Client: The target is a YdhG-like domain-containing protein: MAEPKTKPTSQSLADFLAGQPDARRRDCEAIDAMMREASGEPAVMWGAIVGYGRYLAPRADGSAYEWPMIGFSPRKQALVLYLMADFEQQAALLSKVGKHTTSKACLYIKRLSDVDAGVLRQMIERSVAAMEPRRIR

The starting nanobody is: QVKLEESGGGLVQAGGSLRLSCAASGSTSSILFMGWFRQAPGKEREFVADIFLGDGSTYYADSVKGRFTIYRDNYKNTVYLQMNSLKPEDTAVYYCNALGDDGLELYWGQGTQVTVSS

The predicted pose of the binder on its target:
């Protein structure tokens, strides 16, 4: 299989966030702090996704690619948090986090003020812990 | 299990336009976003644009802002990249990608060549 390798892009987080409205930028900066603290990794841009750490993600055809362990992306109507967590096993935290929706791998929040920061930090920490065995150093 | 099929590449003179298409098939209801990267000979792949299917928001690389537009056809699971005011430095293989929600699986198309002559 001859696909291009997935790599971080060169844009800094600061430059990416400079284009955000002030309230959204402050929310992103707070999420960045939580994700850096939980992962021990700096923010690295993957296109328009802010990522932390790397793991080797498997594909169905037996190949693999590098991808961030956790991350987020500010979007028009939501902050998309890529937690890669089994949310069914995090039901207690989800019930306490505040206003949100979920998909299989993502937590969607409109504003950071809609959620309990302590609960969100715990969810981020659990996601890092779950991914730790697959981390690439 | 998503398959991506790109089309629309070709040879065009500087200042011209092309529209790339990327049709998704298979388990398309799980796709979170679709986008485009490009890779010129001897260079690393770079981000071009994406669109989040949840709310239609887009991001563009600084090098293409104002010249390129990404948009989708809600009924055909197809994303387009309209490329205007093309320059020789836009010459590259353009790859469609998609991020699936199930396991955050990343899918790639085969690539389509865009060549901009001076």

Consultant: All structures and binding outcomes here are computed predictions, not measurements.

Client: Is binder mutation pair D101R+L106D beneficial, detrimental or neutral?

Consultant: Strongly detrimental, by prediction. D101 hydrogen-bonds to the target's S103–A105 loop, and L106 rests against target T6, Y65 and W67. The variant has no reliable pose. Positive charge beside target K104 or negative charge among the rings could each be responsible.

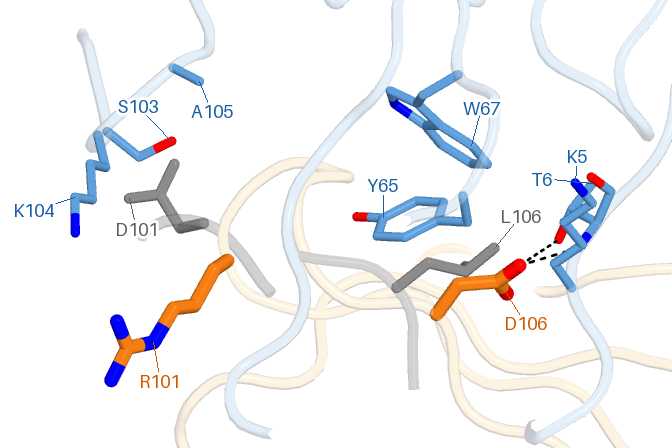
D101R+L106D, with old side chains gray, new ones orange, and target residues including Y65, W67 and K104 blue. Here and below, any dashes link polar atoms that lie close in one sampled model; some don't hold up in repeat predictions, and the text doesn't count them.

Client: Should I prioritize G100L+L106I?

Consultant: Yes, predicted binding rises, and this becomes the baseline. Position 100 makes no steady contact either way. I106 keeps leucine's packing partners but loses a backbone hydrogen bond to target Y65, while binder F37 gains contact with target T9. These contacts don't clearly explain the gain.

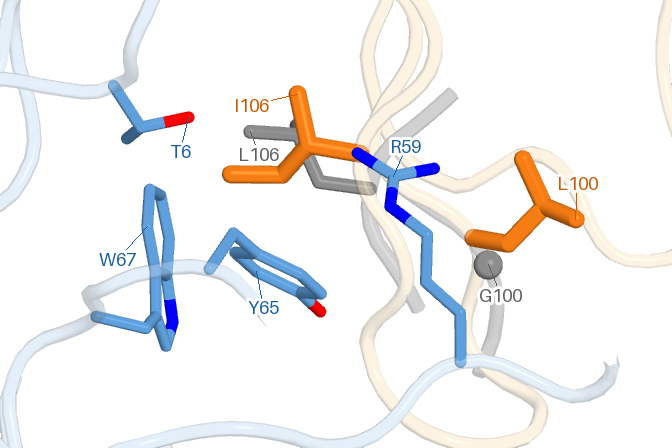
G100L+L106I with target T6, R59, Y65 and W67.

Client: Where does F52Y+Y59R+D101Q stand against the baseline?

Consultant: Far behind in predicted binding, with no dependable pose. Three well-connected residues change together: F52 lies against target R75, V80 and Y108; Y59 contacts target F16, Q20, A48, P74 and R75; and D101 holds the target's S103 loop. Their effects cannot be separated.

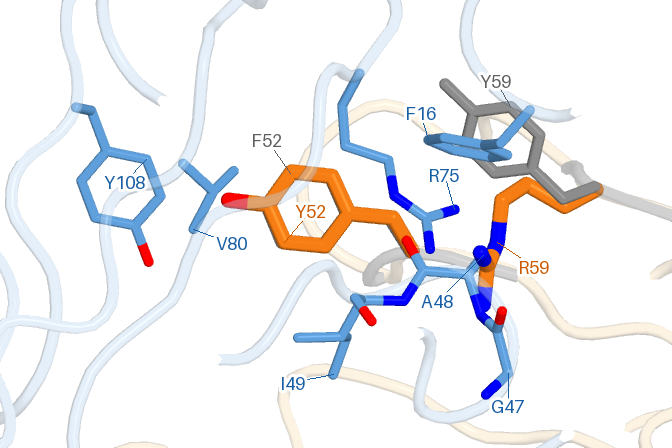
F52Y+Y59R overlaid on the baseline pose, near target F16, R75 and Y108.

Client: Which label fits F33Q?

Consultant: Strongly detrimental in the model. F33 packs against target R75 and Y82, whereas glutamine only grazes target Q77 and K110 in a shifted pose. Binder F37, R45 and S57 also lose contacts, suggesting that the ring helps seat this particular baseline.

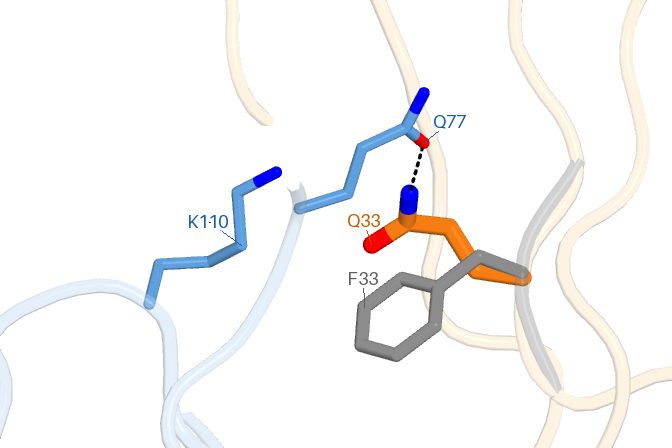
F33Q near target Q77 and K110, with the old binder overlaid on the new pose.

Client: Is F33K+F52V+S57P worth prioritizing?

Consultant: No, expected binding falls sharply. All three original residues touch target R75. The variant sits differently, with K33 bonding to the target backbone at E132 and R135, and neither V52 nor P57 making steady contact. Losing two rings and constraining the backbone with proline may dismantle the R75 site.

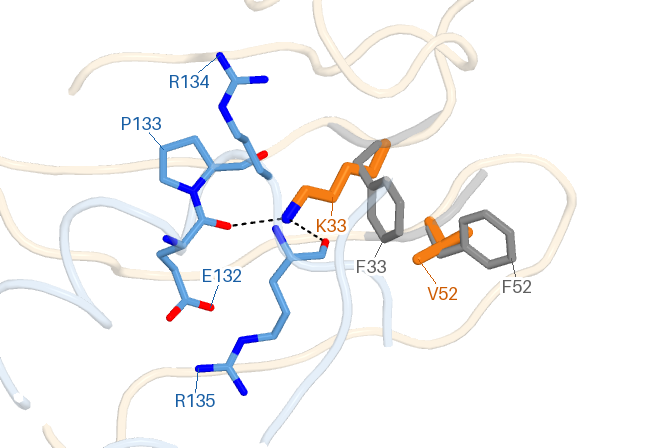
F33K+F52V near target E132 and R135, with the old binder overlaid on the new pose.

Client: How does L32I+L99Y compare with the baseline?

Consultant: It is predicted far behind, without a trustworthy pose. L32 only brushes the target, while L99 packs against target W67. Tyrosine may be too bulky there, though this round doesn't isolate it.

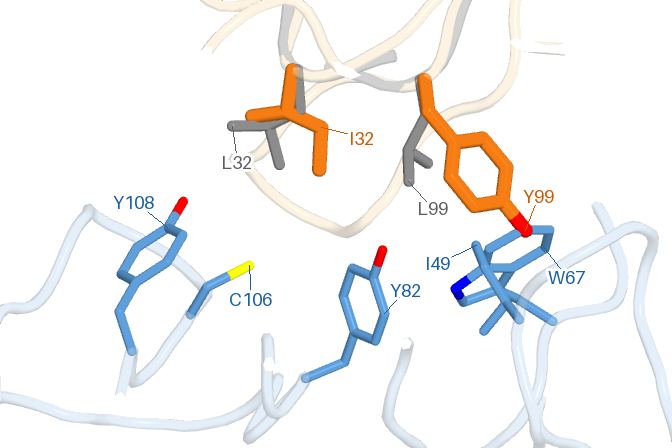
L32I+L99Y overlaid on the baseline pose, near target W67, Y82 and Y108.

Client: How would you label S30D+F33Q+I106L?

Consultant: Beneficial, by prediction, and all three carry forward. Where S30 has no steady contact, D30 forms a salt bridge with target K104. Q33 replaces ring packing with a hydrogen bond to target Y82, and L106 regains its backbone bond to target Y65. Since F33Q alone does badly, its effect evidently depends on the accompanying mutations.

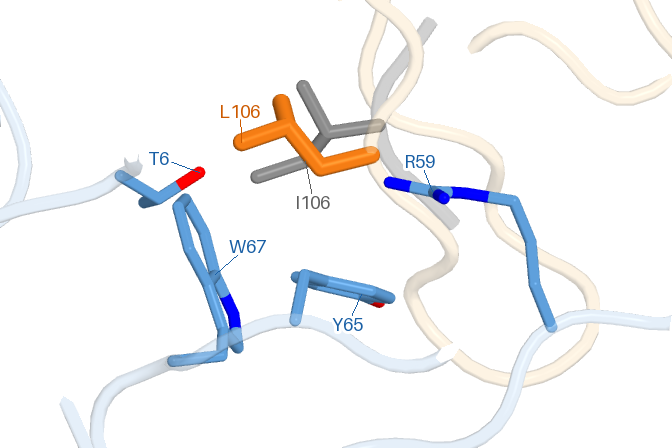
I106L with target T6, R59, Y65 and W67.

Client: Should D101S be a priority?

Consultant: No, modelled binding drops steeply. Aspartate hydrogen-bonds to target S103 and the backbone of K104 and A105, whereas serine hardly reaches them. Binder D30 also loses its salt bridge, and R45 and Y59 lose contacts. A carboxylate probably suits this loop because it can accept several hydrogen bonds at once.

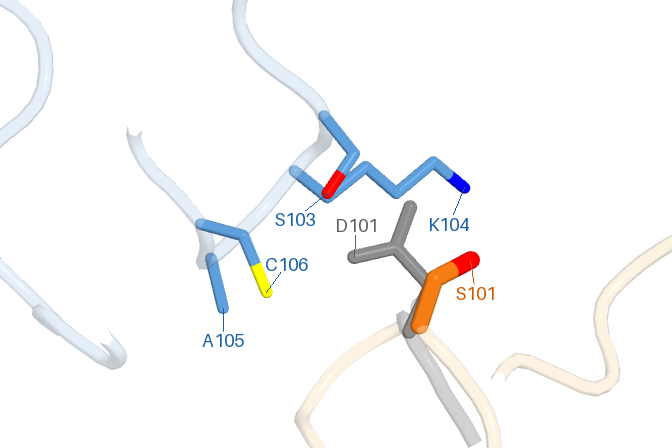
D101S with target S103, K104 and A105.

Client: Where does Y59H+E105D land?

Consultant: Far behind the baseline in the predictions, with no credible pose. E105 only skims the target, so I suspect Y59H more. Histidine may be too short to reproduce tyrosine's hydrogen bonds to target Q20 and the P74 backbone.

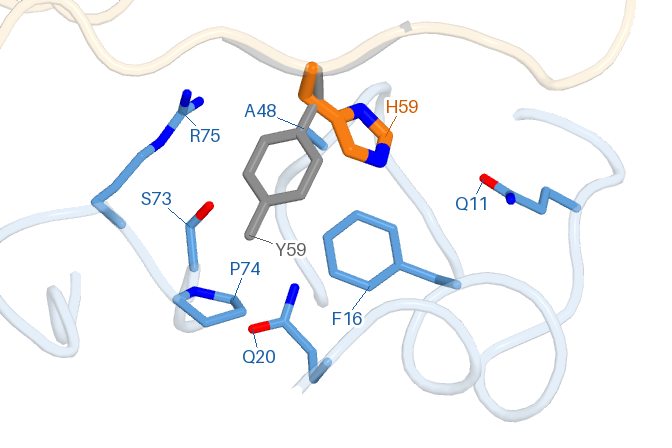
Y59H overlaid on the baseline pose, near target F16, Q20 and P74.

Client: Is D30W+Y59Q beneficial, detrimental or neutral?

Consultant: Predicted to be strongly detrimental. W30 touches target K104 but cannot form the salt bridge. Q59 keeps target F16 and A48 and bonds to S73, but loses Q20, P74 and R75. Binder R45 also stops packing against target P4. Either mutation could account for the drop.

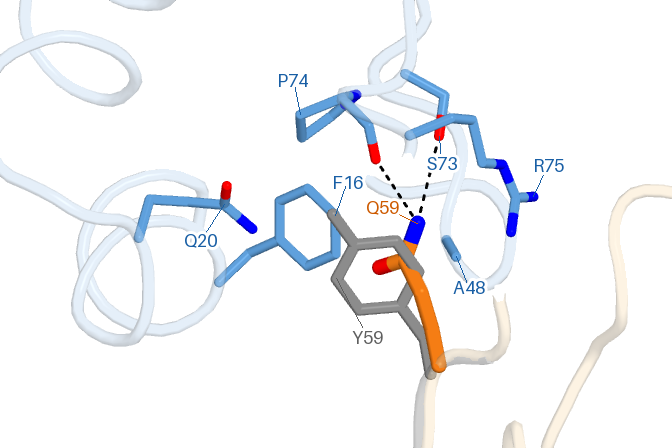
Y59Q with target F16, Q20, A48 and S73.

Client: Would you prioritize D102Q?

Consultant: Yes, computed binding improves, making this the baseline. Glutamine still lies against target K104 but gives up the salt bridge, so the contacts don't explain the gain. Perhaps, with binder D30 and D101 already near that lysine, another negative charge is unhelpful.

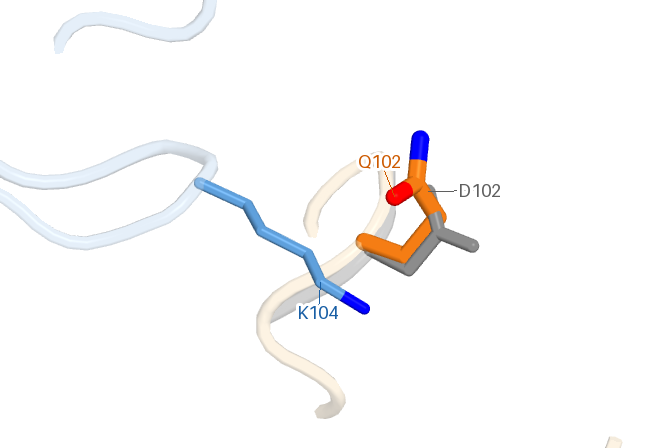
D102Q beside target K104.

Client: Where does D50S+L104I stand?

Consultant: Far behind in predicted binding, and its pose is uncertain. Serine removes the charge that pairs D50 with target R75. Isoleucine branches closer to the backbone, which may spoil L104's fit against target Y82, M84 and A105.

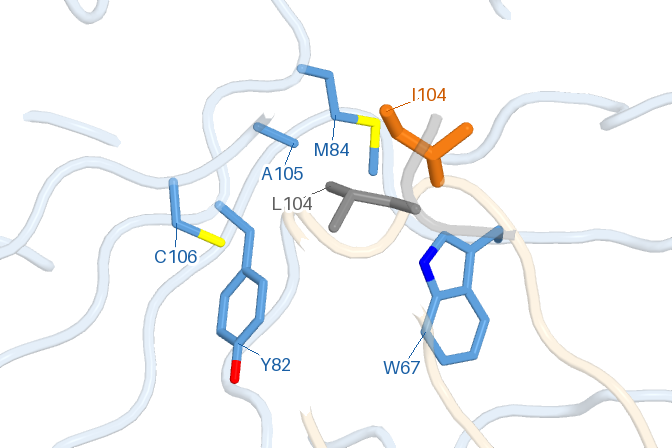
L104I overlaid on the baseline pose, near target Y82, M84 and A105.

Client: What label does L32F+D101W+L104I get?

Consultant: Strongly detrimental, as modelled. F32 goes from a glancing contact to packing against target Y82, and binder Q33 gains a bond to target R75. However, W101 trades the loop hydrogen bonds for packing against target S103, C106 and Y108, while I104 leaves leucine's patch for target Y55 and Y65. Binder L99 and Q102 lose contacts too. The new packing apparently cannot compensate.

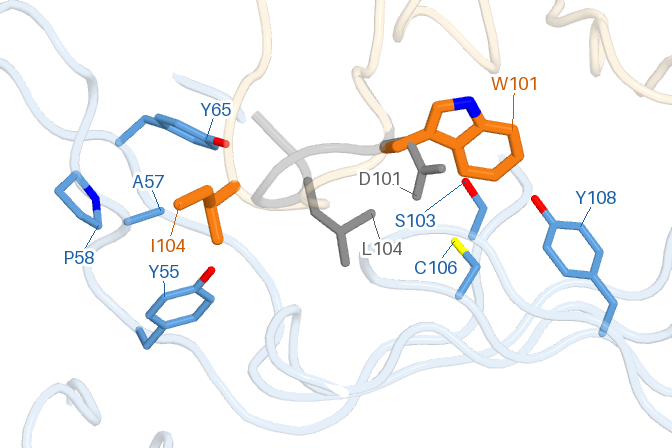
D101W+L104I with target Y55, Y65, S103 and Y108.

Client: Should I prioritize D50E+L99Y+G103F?

Consultant: No, predicted binding falls a long way, and no reliable pose emerges. D50 pairs with target R75, L99 fits against target W67 and Y82, and G103 grazes target Y55. Every replacement is larger, so crowding is plausible.

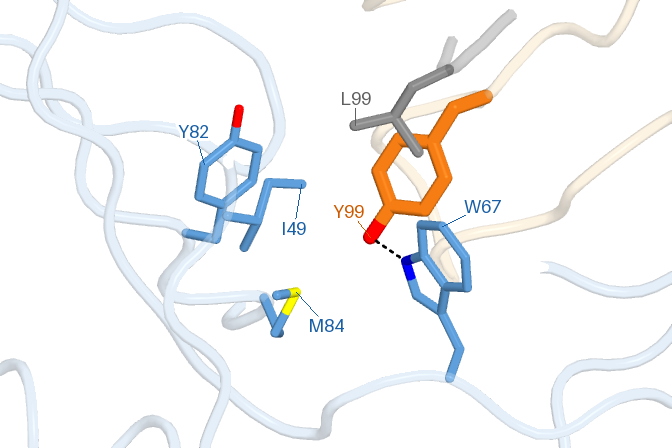
L99Y with target I49, W67, Y82 and M84.

Client: How does L106H stand against the baseline?

Consultant: About level in the predictions, so leucine stays. Histidine preserves the packing against target T6, Y65 and W67 and adds a hydrogen bond to T6, but loses the backbone bond to Y65. Binder W108 gains a bond to the target's P4 backbone. This site seems to tolerate a polar ring.

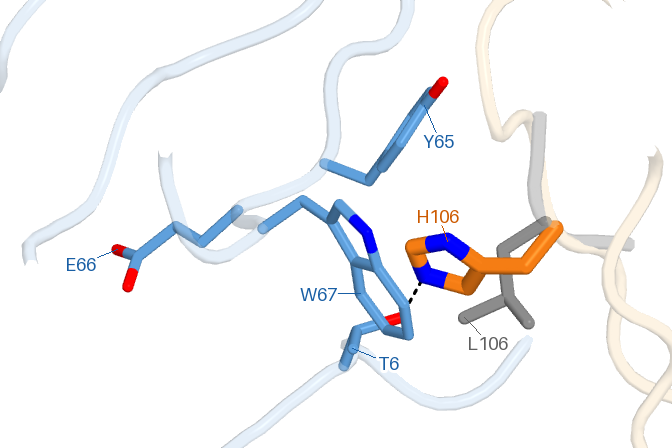
L106H with target T6, Y65 and W67.

Client: Which label suits L32I+L104N?

Consultant: Detrimental, by prediction. Position 32 remains marginal. N104 keeps target M84 and gains W67 and a backbone bond to Y65, but loses Y82 and A105. A polar amide probably suits this largely hydrophobic patch less well than leucine.

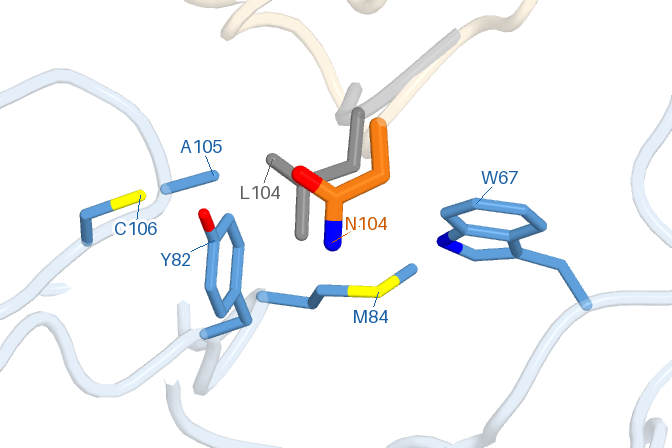
L104N with target W67, Y82, M84 and A105.

Client: Which design is best overall?

Consultant: The one carrying S30D+F33Q+G100L+D102Q, predicted to bind far better than the start, with a confidently modelled interface: QVKLEESGGGLVQAGGSLRLSCAASGSTSDILQMGWFRQAPGKEREFVADIFLGDGSTYYADSVKGRFTIYRDNYKNTVYLQMNSLKPEDTAVYYCNALLDQGLELYWGQGTQVTVSS

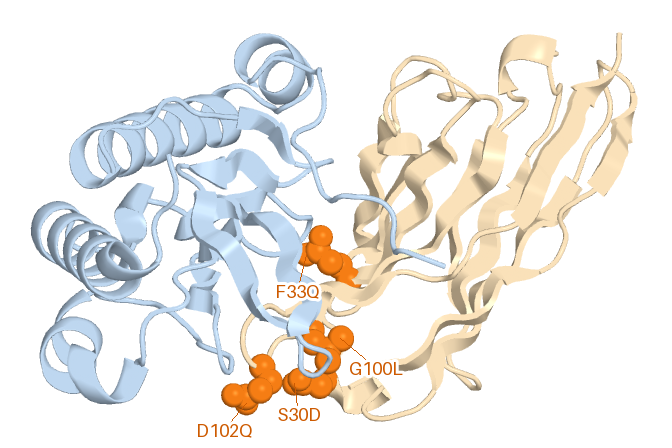
The final complex, with the target pale blue, the binder pale orange and side chains that differ from the start as orange spheres.

Client: What does this target want from a binder?

Consultant: The predictions favor aspartate at binder position 101 for the target's S103–A105 loop, with D30 and a neutral Q102 beside target K104. Around target R75, they favor keeping the binder's acidic D50, aromatic F52 and Y59, whose tyrosine both packs and hydrogen-bonds. Leucines at 99 and 104 suit the target's W67, Y82 and M84 surface, while 106 accommodates leucine, isoleucine or histidine. Binder E44, R45 and D55 supply further contacts but are never varied.

They argue against replacing D101, or introducing F33Q without its accompanying mutations. Tyrosine at 99, aspartate at 106 and replacements at 50, 52, 59 or 104 also look unfavorable, though that evidence comes only from combined mutations.